Designing a nanobody against 6-carboxy-5,6,7,8-tetrahydropterin synthase

A tyrosine, with a ring for packing and a hydroxyl for hydrogen bonding, marked a largely helical site on the target, bacterial 6-carboxy-5,6,7,8-tetrahydropterin synthase. All structures and outcomes below came from a computer model, and none was measured in an assay.

Target sequence: MPKWIVSKSIEIDASHIVEGYNGPCARLHGHRWRIEASIIVEKLNEIGIGIDFSEIKQKLENLNLDHQHLNDIISPATAESLAKYIFDTLKQQGLNVLKVTVWETPNNKIEYSDD

Starting nanobody sequence: QVQLQESGGGLVQAGGSLRLSCAASGNVRSIIINGWYRQAPGKERELVASILNYGGGDYADSVKGRFTISRDNAKNTVYLQMNSLKPEDTAVYYCAALVFDLYAPRSDRGNVYDYWGQGTQVTVSS

This is the structural model for those sequences.
């Protein structure tokens, strides 16, 4: 069964605290994150489009992650948790999500999928 | 580990208003999405509105502009303000919660919530 994978990313600026091994001691720091959703599409429309990139963008933006302190949204506030949080949320909203990719920095990424 | 209790249902005339409440208890910090569903007799349960933990609300087309979902984090309570009610809004209304669990996969393709309330009846007379 042929399928297409449609991916769209956005960038957000968000802070987080990752607790250290010395108890609750934590350092607040911020990142420019890139978050990407990869959506499985099994049907194309009449002009050969599976899902509009703007629809994926809108759903990512509606997560309201930009300019947030991630610890208020997820626990623990790690890239791994962020990737799964986005995956679970988009899947609940009806998207056939293959994976979510989160770049905490330009060189460090986490991918989450549950297939 | 999350309990949800609806209140605020009842009988109302068409054009009237009701406010439903959903109080959450237990491990409420794990909740990431709340939803309101309704089920009319002989019909499938349908999504009415949902709200992200720190995001805005989303609405079914049939209620957009008439219903408003909101959250009071201090009380761990989600509200559904229902205005301009119509007889076709008559249903049992259920509160639902999706919880974040880092280790539990989300393999189901549909709208799947982890916890549900018992439901509250809303009846709109013509």
């Amino acid at each position: 069964m042929p399928k297409w994978i449609v991916s769209k990313s956005i960038e957000i600026d968000a802070s987080h605290i990752v607790e250290g091994y010395n108890g609750p001691c934590a350092r607040l720091h911020g990142h420019r994150w890139r978050i990407e959703a990869s959506i499985i599409v099994e049907k194309l429309n009449e002009i050969g489009i599976g899902i509009d990139f703007s629809e994926i963008k809108q759903k990512l933006e509606n997560l309201n992650l930009d300019h947030q302190h991630l610890n208020d949204i997820i626990s623990p506030a790690t890239a791994e948790s962020l990737a799964k949080y986005i995956f679970d949320t988009l899947k609940q909203q009806g998207l056939n999500v293959l994976k979510v990719t989160v770049w905490e920095t330009p060189n460090n990424k986490i991918e989450y999928s549950d297939d | 580990q999350v309990q949800l209790q609806e209140s605020g249902g009842g009988l109302v005339q068409a054009g009237g208003s009701l406010r439903l409440s959903c109080a959450a208890s237990g491990n409420v910090r794990s909740i990431i999405i709340n939803g309101w569903y309704r089920q009319a007799p002989g019909k499938e349960r349908e999504l009415v509105a949902s709200i992200l933990n720190y995001g805005g609300g989303d609405y079914a087309d049939s209620v957009k502009g008439r219903f408003t979902i909101s959250r009071d984090n201090a009380k761990n309570t989600v509200y559904l303000q229902m205005n301009s009610l119509k007889p076709e809004d008559t249903a049992v209304y259920y509160c639902a919660a999706l919880v974040f669990d880092l280790y539990a996969p989300r393999s189901d393709r549909g709208n799947v919530y982890d916890y549900w309330g018992q439901g509250t009846q809303v009846t709109v007379s013509s």

Numbering ran sequentially along each chain, without an antibody scheme. Every substitution was made in the nanobody, and each mutant was compared with the current lead, initially the starting design.

The first mutant carried R106G in CDR3, where arginine lay against the target's D88 and hydrogen-bonded through its backbone to the target's D114. It ranked far lower, and the model could not place it reliably. Glycine probably cost both side-chain packing and loop stiffness.

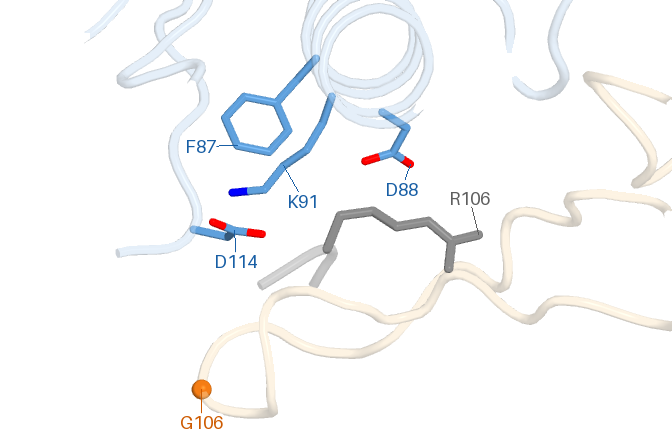
R106G, laid onto the earlier pose near the target's D88, K91 and D114, with the old side chain gray, the new one orange and target residues blue. Throughout, dashed lines are the polar contacts of just the one model drawn; some don't hold up in repeat predictions, and the text doesn't count them.

I32Q replaced a CDR1 isoleucine resting on the target's Y85, while D108L replaced a CDR3 aspartate that grazed the target's K91. Predicted affinity decreased sharply, and no dependable pose emerged. Losing nonpolar contact with the ring was a plausible cause, but neither substitution was tested alone.

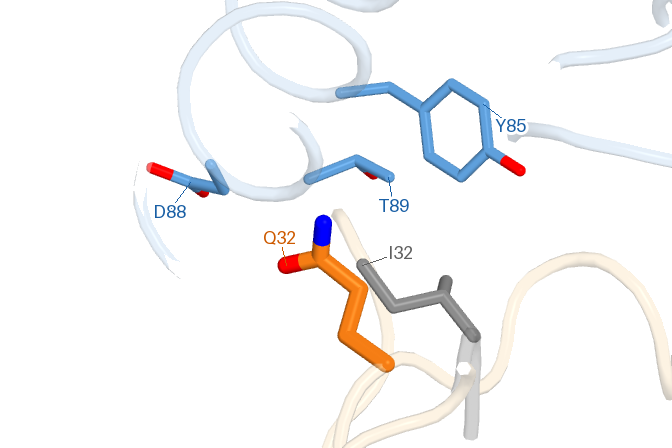
I32Q beside the target's Y85, D88 and T89.

R106L returned to the arginine lying against the target's D88. It was predicted to strengthen binding and became the current lead. Leucine kept the old contacts and added packing with the target's K91. The nanobody's S107 gained a hydrogen bond to the target's D114, and its D58 a salt bridge to the target's K59, although its R109 approached the like-charged K84 of the target. Position 106 seemed to need bulk more than charge.

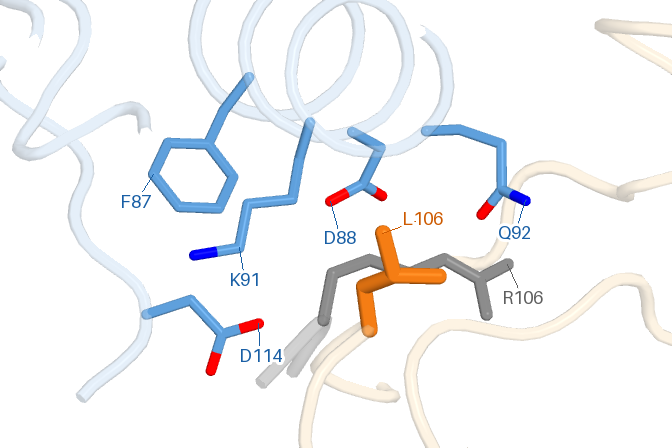
R106L among the target's F87, D88, K91 and D114.

I33M changed a CDR1 residue touching the target's T89 and Q92, and L102P a CDR3 residue touching its P76 and S81. The pair ranked lower. Methionine additionally reached the target's Q93, while proline lost S81. Proline may have strained the loop, though either substitution could have been responsible.

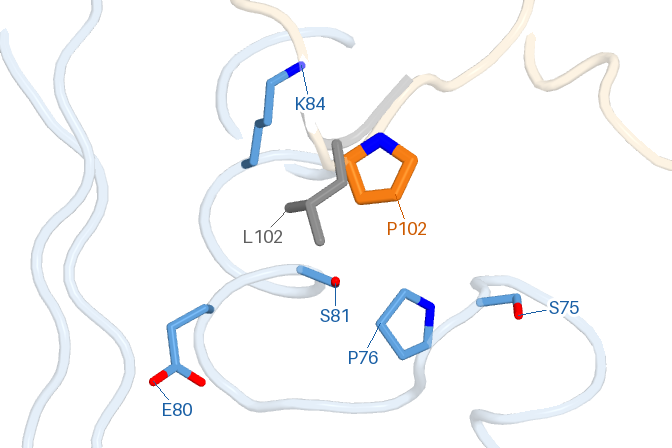
L102P near the target's P76, S81 and K84.

G55S added a side chain in CDR2, where glycine skimmed the target's N62, L63 and N64. Predicted affinity was essentially unchanged, so glycine stayed. Serine hydrogen-bonded to the backbone of the target's N62, perhaps merely replacing a bond to water.

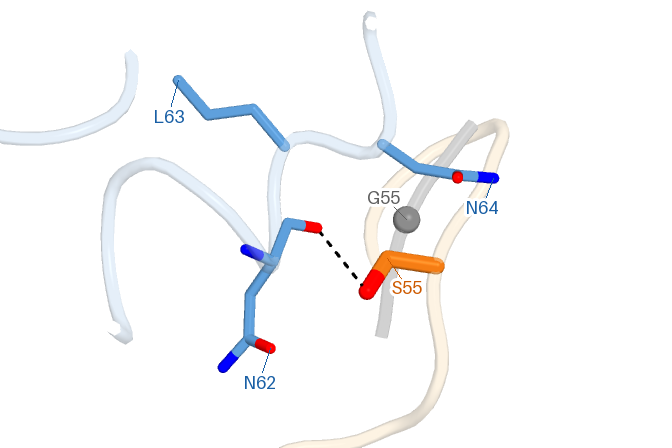
G55S beside the target's N62, L63 and N64.

L52T shortened a CDR2 side chain that leaned on the target's L63 and T89. Predicted affinity increased, and the substitution was kept. Threonine only brushed the target, but the nanobody's G57, D58 and L106 gained contacts with the target's N62, Q93 and Q92, respectively. The smaller residue may have let its neighbors settle closer.

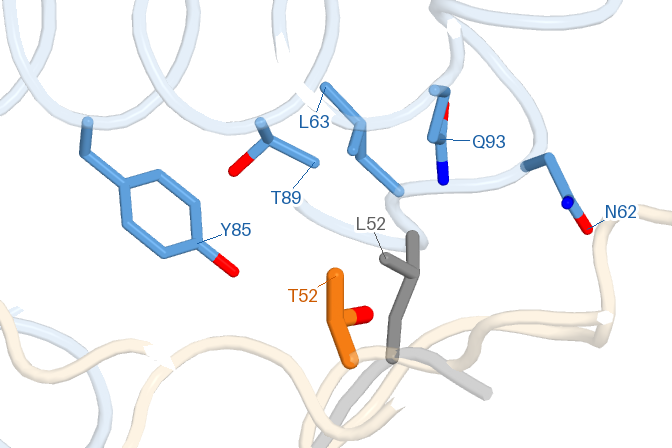
L52T near the target's L63, Y85 and T89.

T52D, G55D and D58N altered CDR2 together. The threonine and glycine had made only glancing contacts, including with the target's L63, while aspartate paired with the target's K59 and touched its Q93. This mutant ranked far lower and had no trustworthy pose. Carboxylates beside a leucine and the removal of a salt bridge were both possible causes.

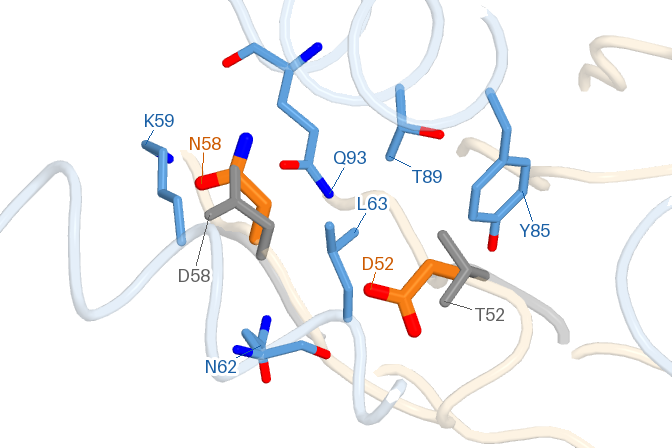
T52D and D58N, laid onto the earlier pose near the target's K59, L63, Y85 and Q93.

The next mutant combined I33V, Y54N and G57Y. Isoleucine had touched the target's T89 and Q92, tyrosine its D72, I73 and N64, and glycine had hydrogen-bonded to its N62. The set was predicted to strengthen binding and was carried forward. Valine retained T89, asparagine added a bond to the target's N64 backbone, and the new tyrosine lay against N62 with a backbone-to-backbone bond. The nanobody's N53 gained hydrogen bonds to the target's Y85 and I73 backbone, while its G56 lost bonds to N62. CDR2 apparently found a better polar fit, though no single substitution could be credited.

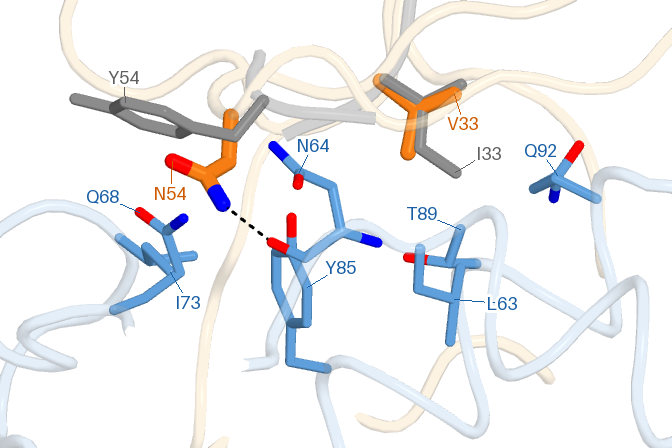
Y54N and I33V near the target's N64, I73, Y85 and T89.

N34I changed a CDR1 residue without a lasting target contact, while D58Y replaced the aspartate that paired with the target's K59 and touched its Q93. The mutant ranked higher and became the current lead. Isoleucine also stayed off the target, and tyrosine kept only Q93. The nanobody's V33, L47 and S50 gained contacts with the target's Q92, which may have outweighed the lost salt bridge.

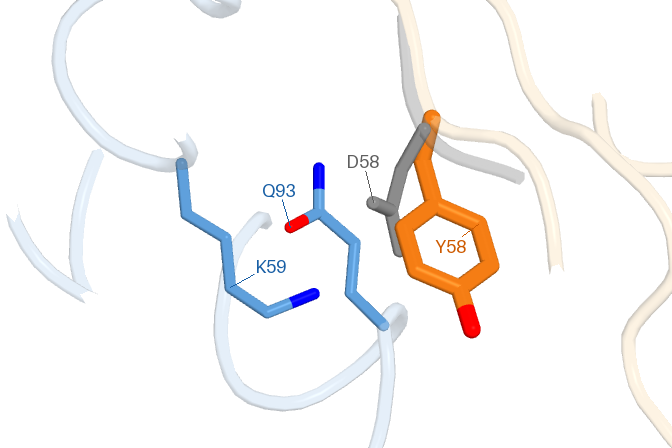
D58Y beside the target's K59 and Q93.

G35L, Y57N and D101N followed. The CDR1 glycine had grazed the target's Q92, tyrosine had packed and hydrogen-bonded with its N62, and the CDR3 aspartate's backbone had bonded to its K84. Predicted affinity decreased steeply, leaving no credible pose. Crowding at position 35 or loss of the ring could have contributed, but the effects were inseparable.

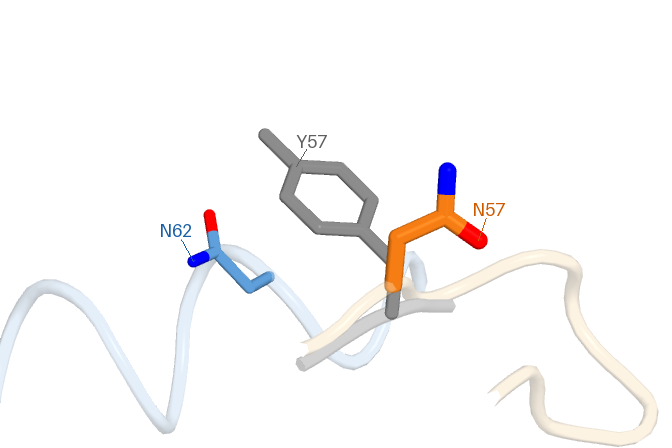
Y57N, laid onto the earlier pose beside the target's N62.

G56A replaced a CDR2 glycine skimming the target's N62, L63 and N64, and L102N the leucine then resting on its P76 and K84. Together they were predicted to weaken binding greatly. Alanine met the target's L63 and asparagine bonded to its S81, but the leucine's packing vanished, as did a bond from the nanobody's N54 to the target's Y85. Lost nonpolar contact or a distorted CDR2 turn might have explained this.

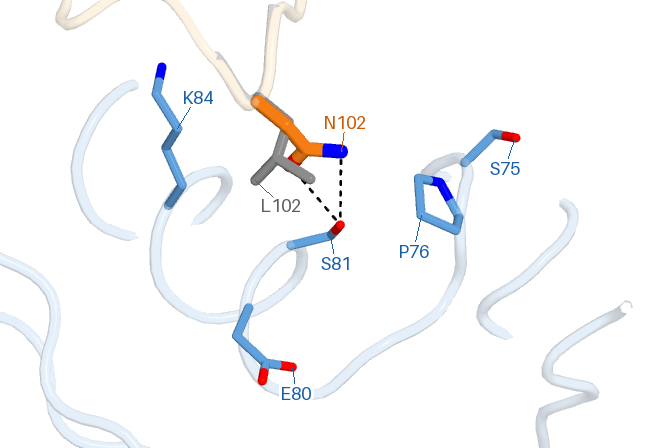
L102N near the target's P76, S81 and K84.

F100W enlarged the CDR3 ring lying against the target's S81, K84 and Y85. It ranked about level and was not adopted. Tryptophan added packing with the target's I74 and a bond to its S75 backbone, but the nanobody's V33 and L47 lost contacts. Gains and losses probably canceled.

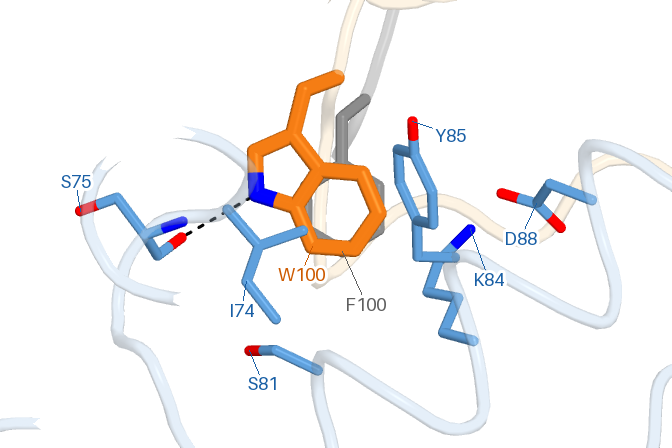
F100W among the target's I74, S75, S81, K84 and Y85.

F100Y changed that same ring, alongside N53K, which removed CDR2 hydrogen bonds to the target's Y85 and I73 backbone. The mutant ranked much lower. Tyrosine kept the ring's packing and bonded to the target's S81 backbone, whereas lysine only rested against I73. The lost asparagine bonds seemed the likelier cause, although this was not isolated.

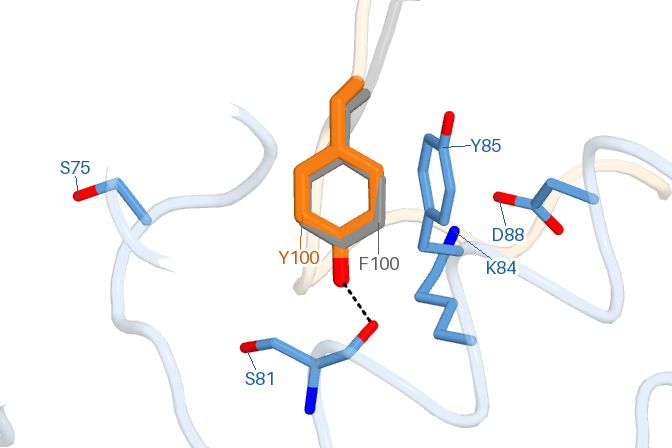
F100Y beside the target's S81, K84 and Y85.

Y113S removed a CDR3 ring that packed and hydrogen-bonded with the target's Q92. Predicted affinity held about steady, and the current lead remained. Serine scarcely reached Q92, but the nanobody's Y37 and L98 made new contacts with it, possibly compensating.

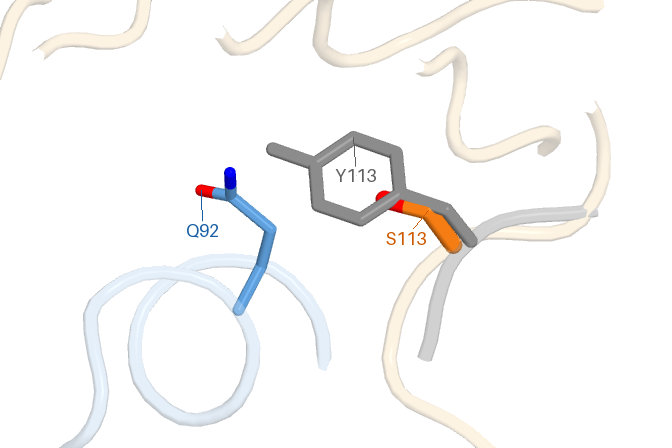
Y113S beside the target's Q92.

Y113R replaced the same partner of the target's Q92 with arginine. It was predicted to weaken binding severely, and the model found no convincing placement. Since serine had been tolerated, arginine's charge or length was a likelier problem than the missing ring.

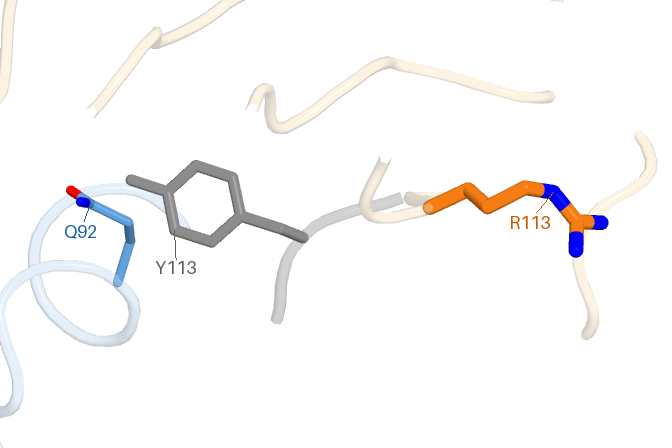
Y113R, laid onto the earlier pose beside the target's Q92.

Y57G, Y58D and L106P replaced residues that touched, respectively, the target's N62, its Q93, and its D88, K91 and D114. This combination ranked lower. Aspartate restored the salt bridge to the target's K59, but glycine and proline kept only faint contacts. The charge pair apparently could not repay the lost packing and backbone bonds.

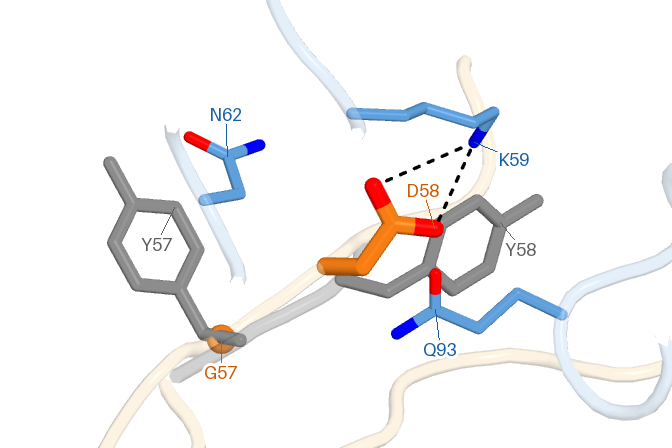
Y58D and Y57G near the target's K59, N62 and Q93.

L102Y and L106M exchanged the leucines on the target's P76 and K84 and on its D88 and K91. Predicted affinity decreased. Methionine preserved the contacts at position 106, while tyrosine shifted to the target's E80 and S81. Leaving P76 and K84 may have been the cost, though methionine could not be excluded.

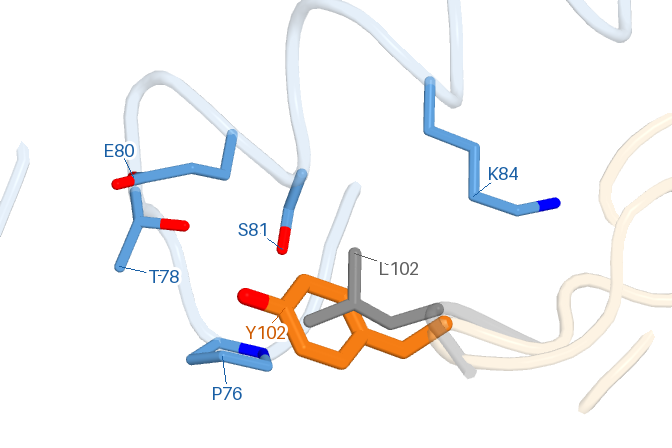
L102Y near the target's P76, E80, S81 and K84.

Y57G was also made alone, removing the tyrosine that packed and hydrogen-bonded with the target's N62. It ranked lower. Glycine hardly reached N62, and the nanobody's N54 and L47 lost contacts too, suggesting that the ring helped position its surroundings.

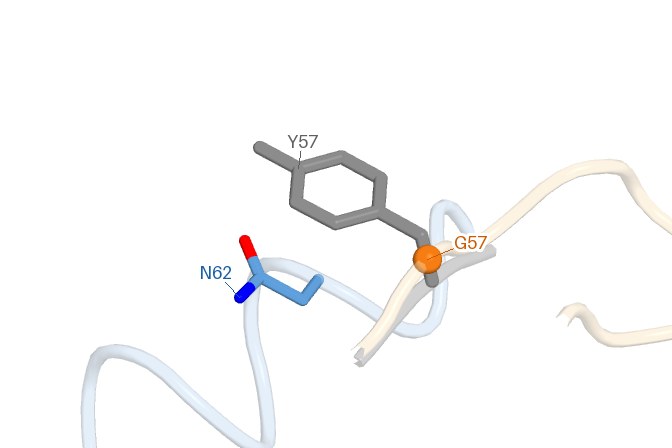
Y57G beside the target's N62.

The best design overall carried I33V, N34I, L52T, Y54N, G57Y, D58Y and R106L. It ranked far higher than the start, with a confidently predicted interface.

Final nanobody sequence: QVQLQESGGGLVQAGGSLRLSCAASGNVRSIIVIGWYRQAPGKERELVASITNNGGYYYADSVKGRFTISRDNAKNTVYLQMNSLKPEDTAVYYCAALVFDLYAPLSDRGNVYDYWGQGTQVTVSS

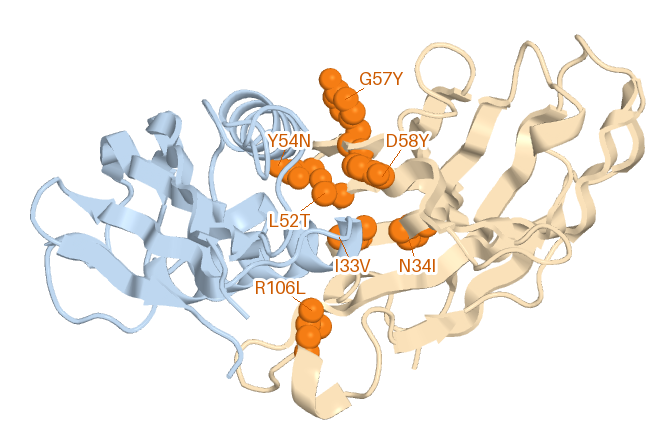
The whole final complex, with the target pale blue, the nanobody pale orange and side chains differing from the start as orange spheres.

The predictions favored nonpolar contact along the target's helix from S81 to Q92: the nanobody's I32 and an aromatic residue at 100 against the target's Y85, and leucine at 106 against its D88 and K91. CDR3 backbone bonds to the target's K84 and D114 accompanied this packing. In CDR2 they favored a small threonine at 52 and tyrosine at 57 against the target's N62. The best design also used asparagines at 53 and 54 for hydrogen bonding, leucine at 102 on the target's P76, and mixed polar and nonpolar contacts around its Q92, while needing no salt bridge to its K59.

The predictions most clearly disfavored glycine at the nanobody's 57 or 106 and arginine at 113. Less certainly, because they appeared only in combinations, they argued against glutamine at 32, lysine at 53, aspartates at 52 and 55, and replacing leucine at 102.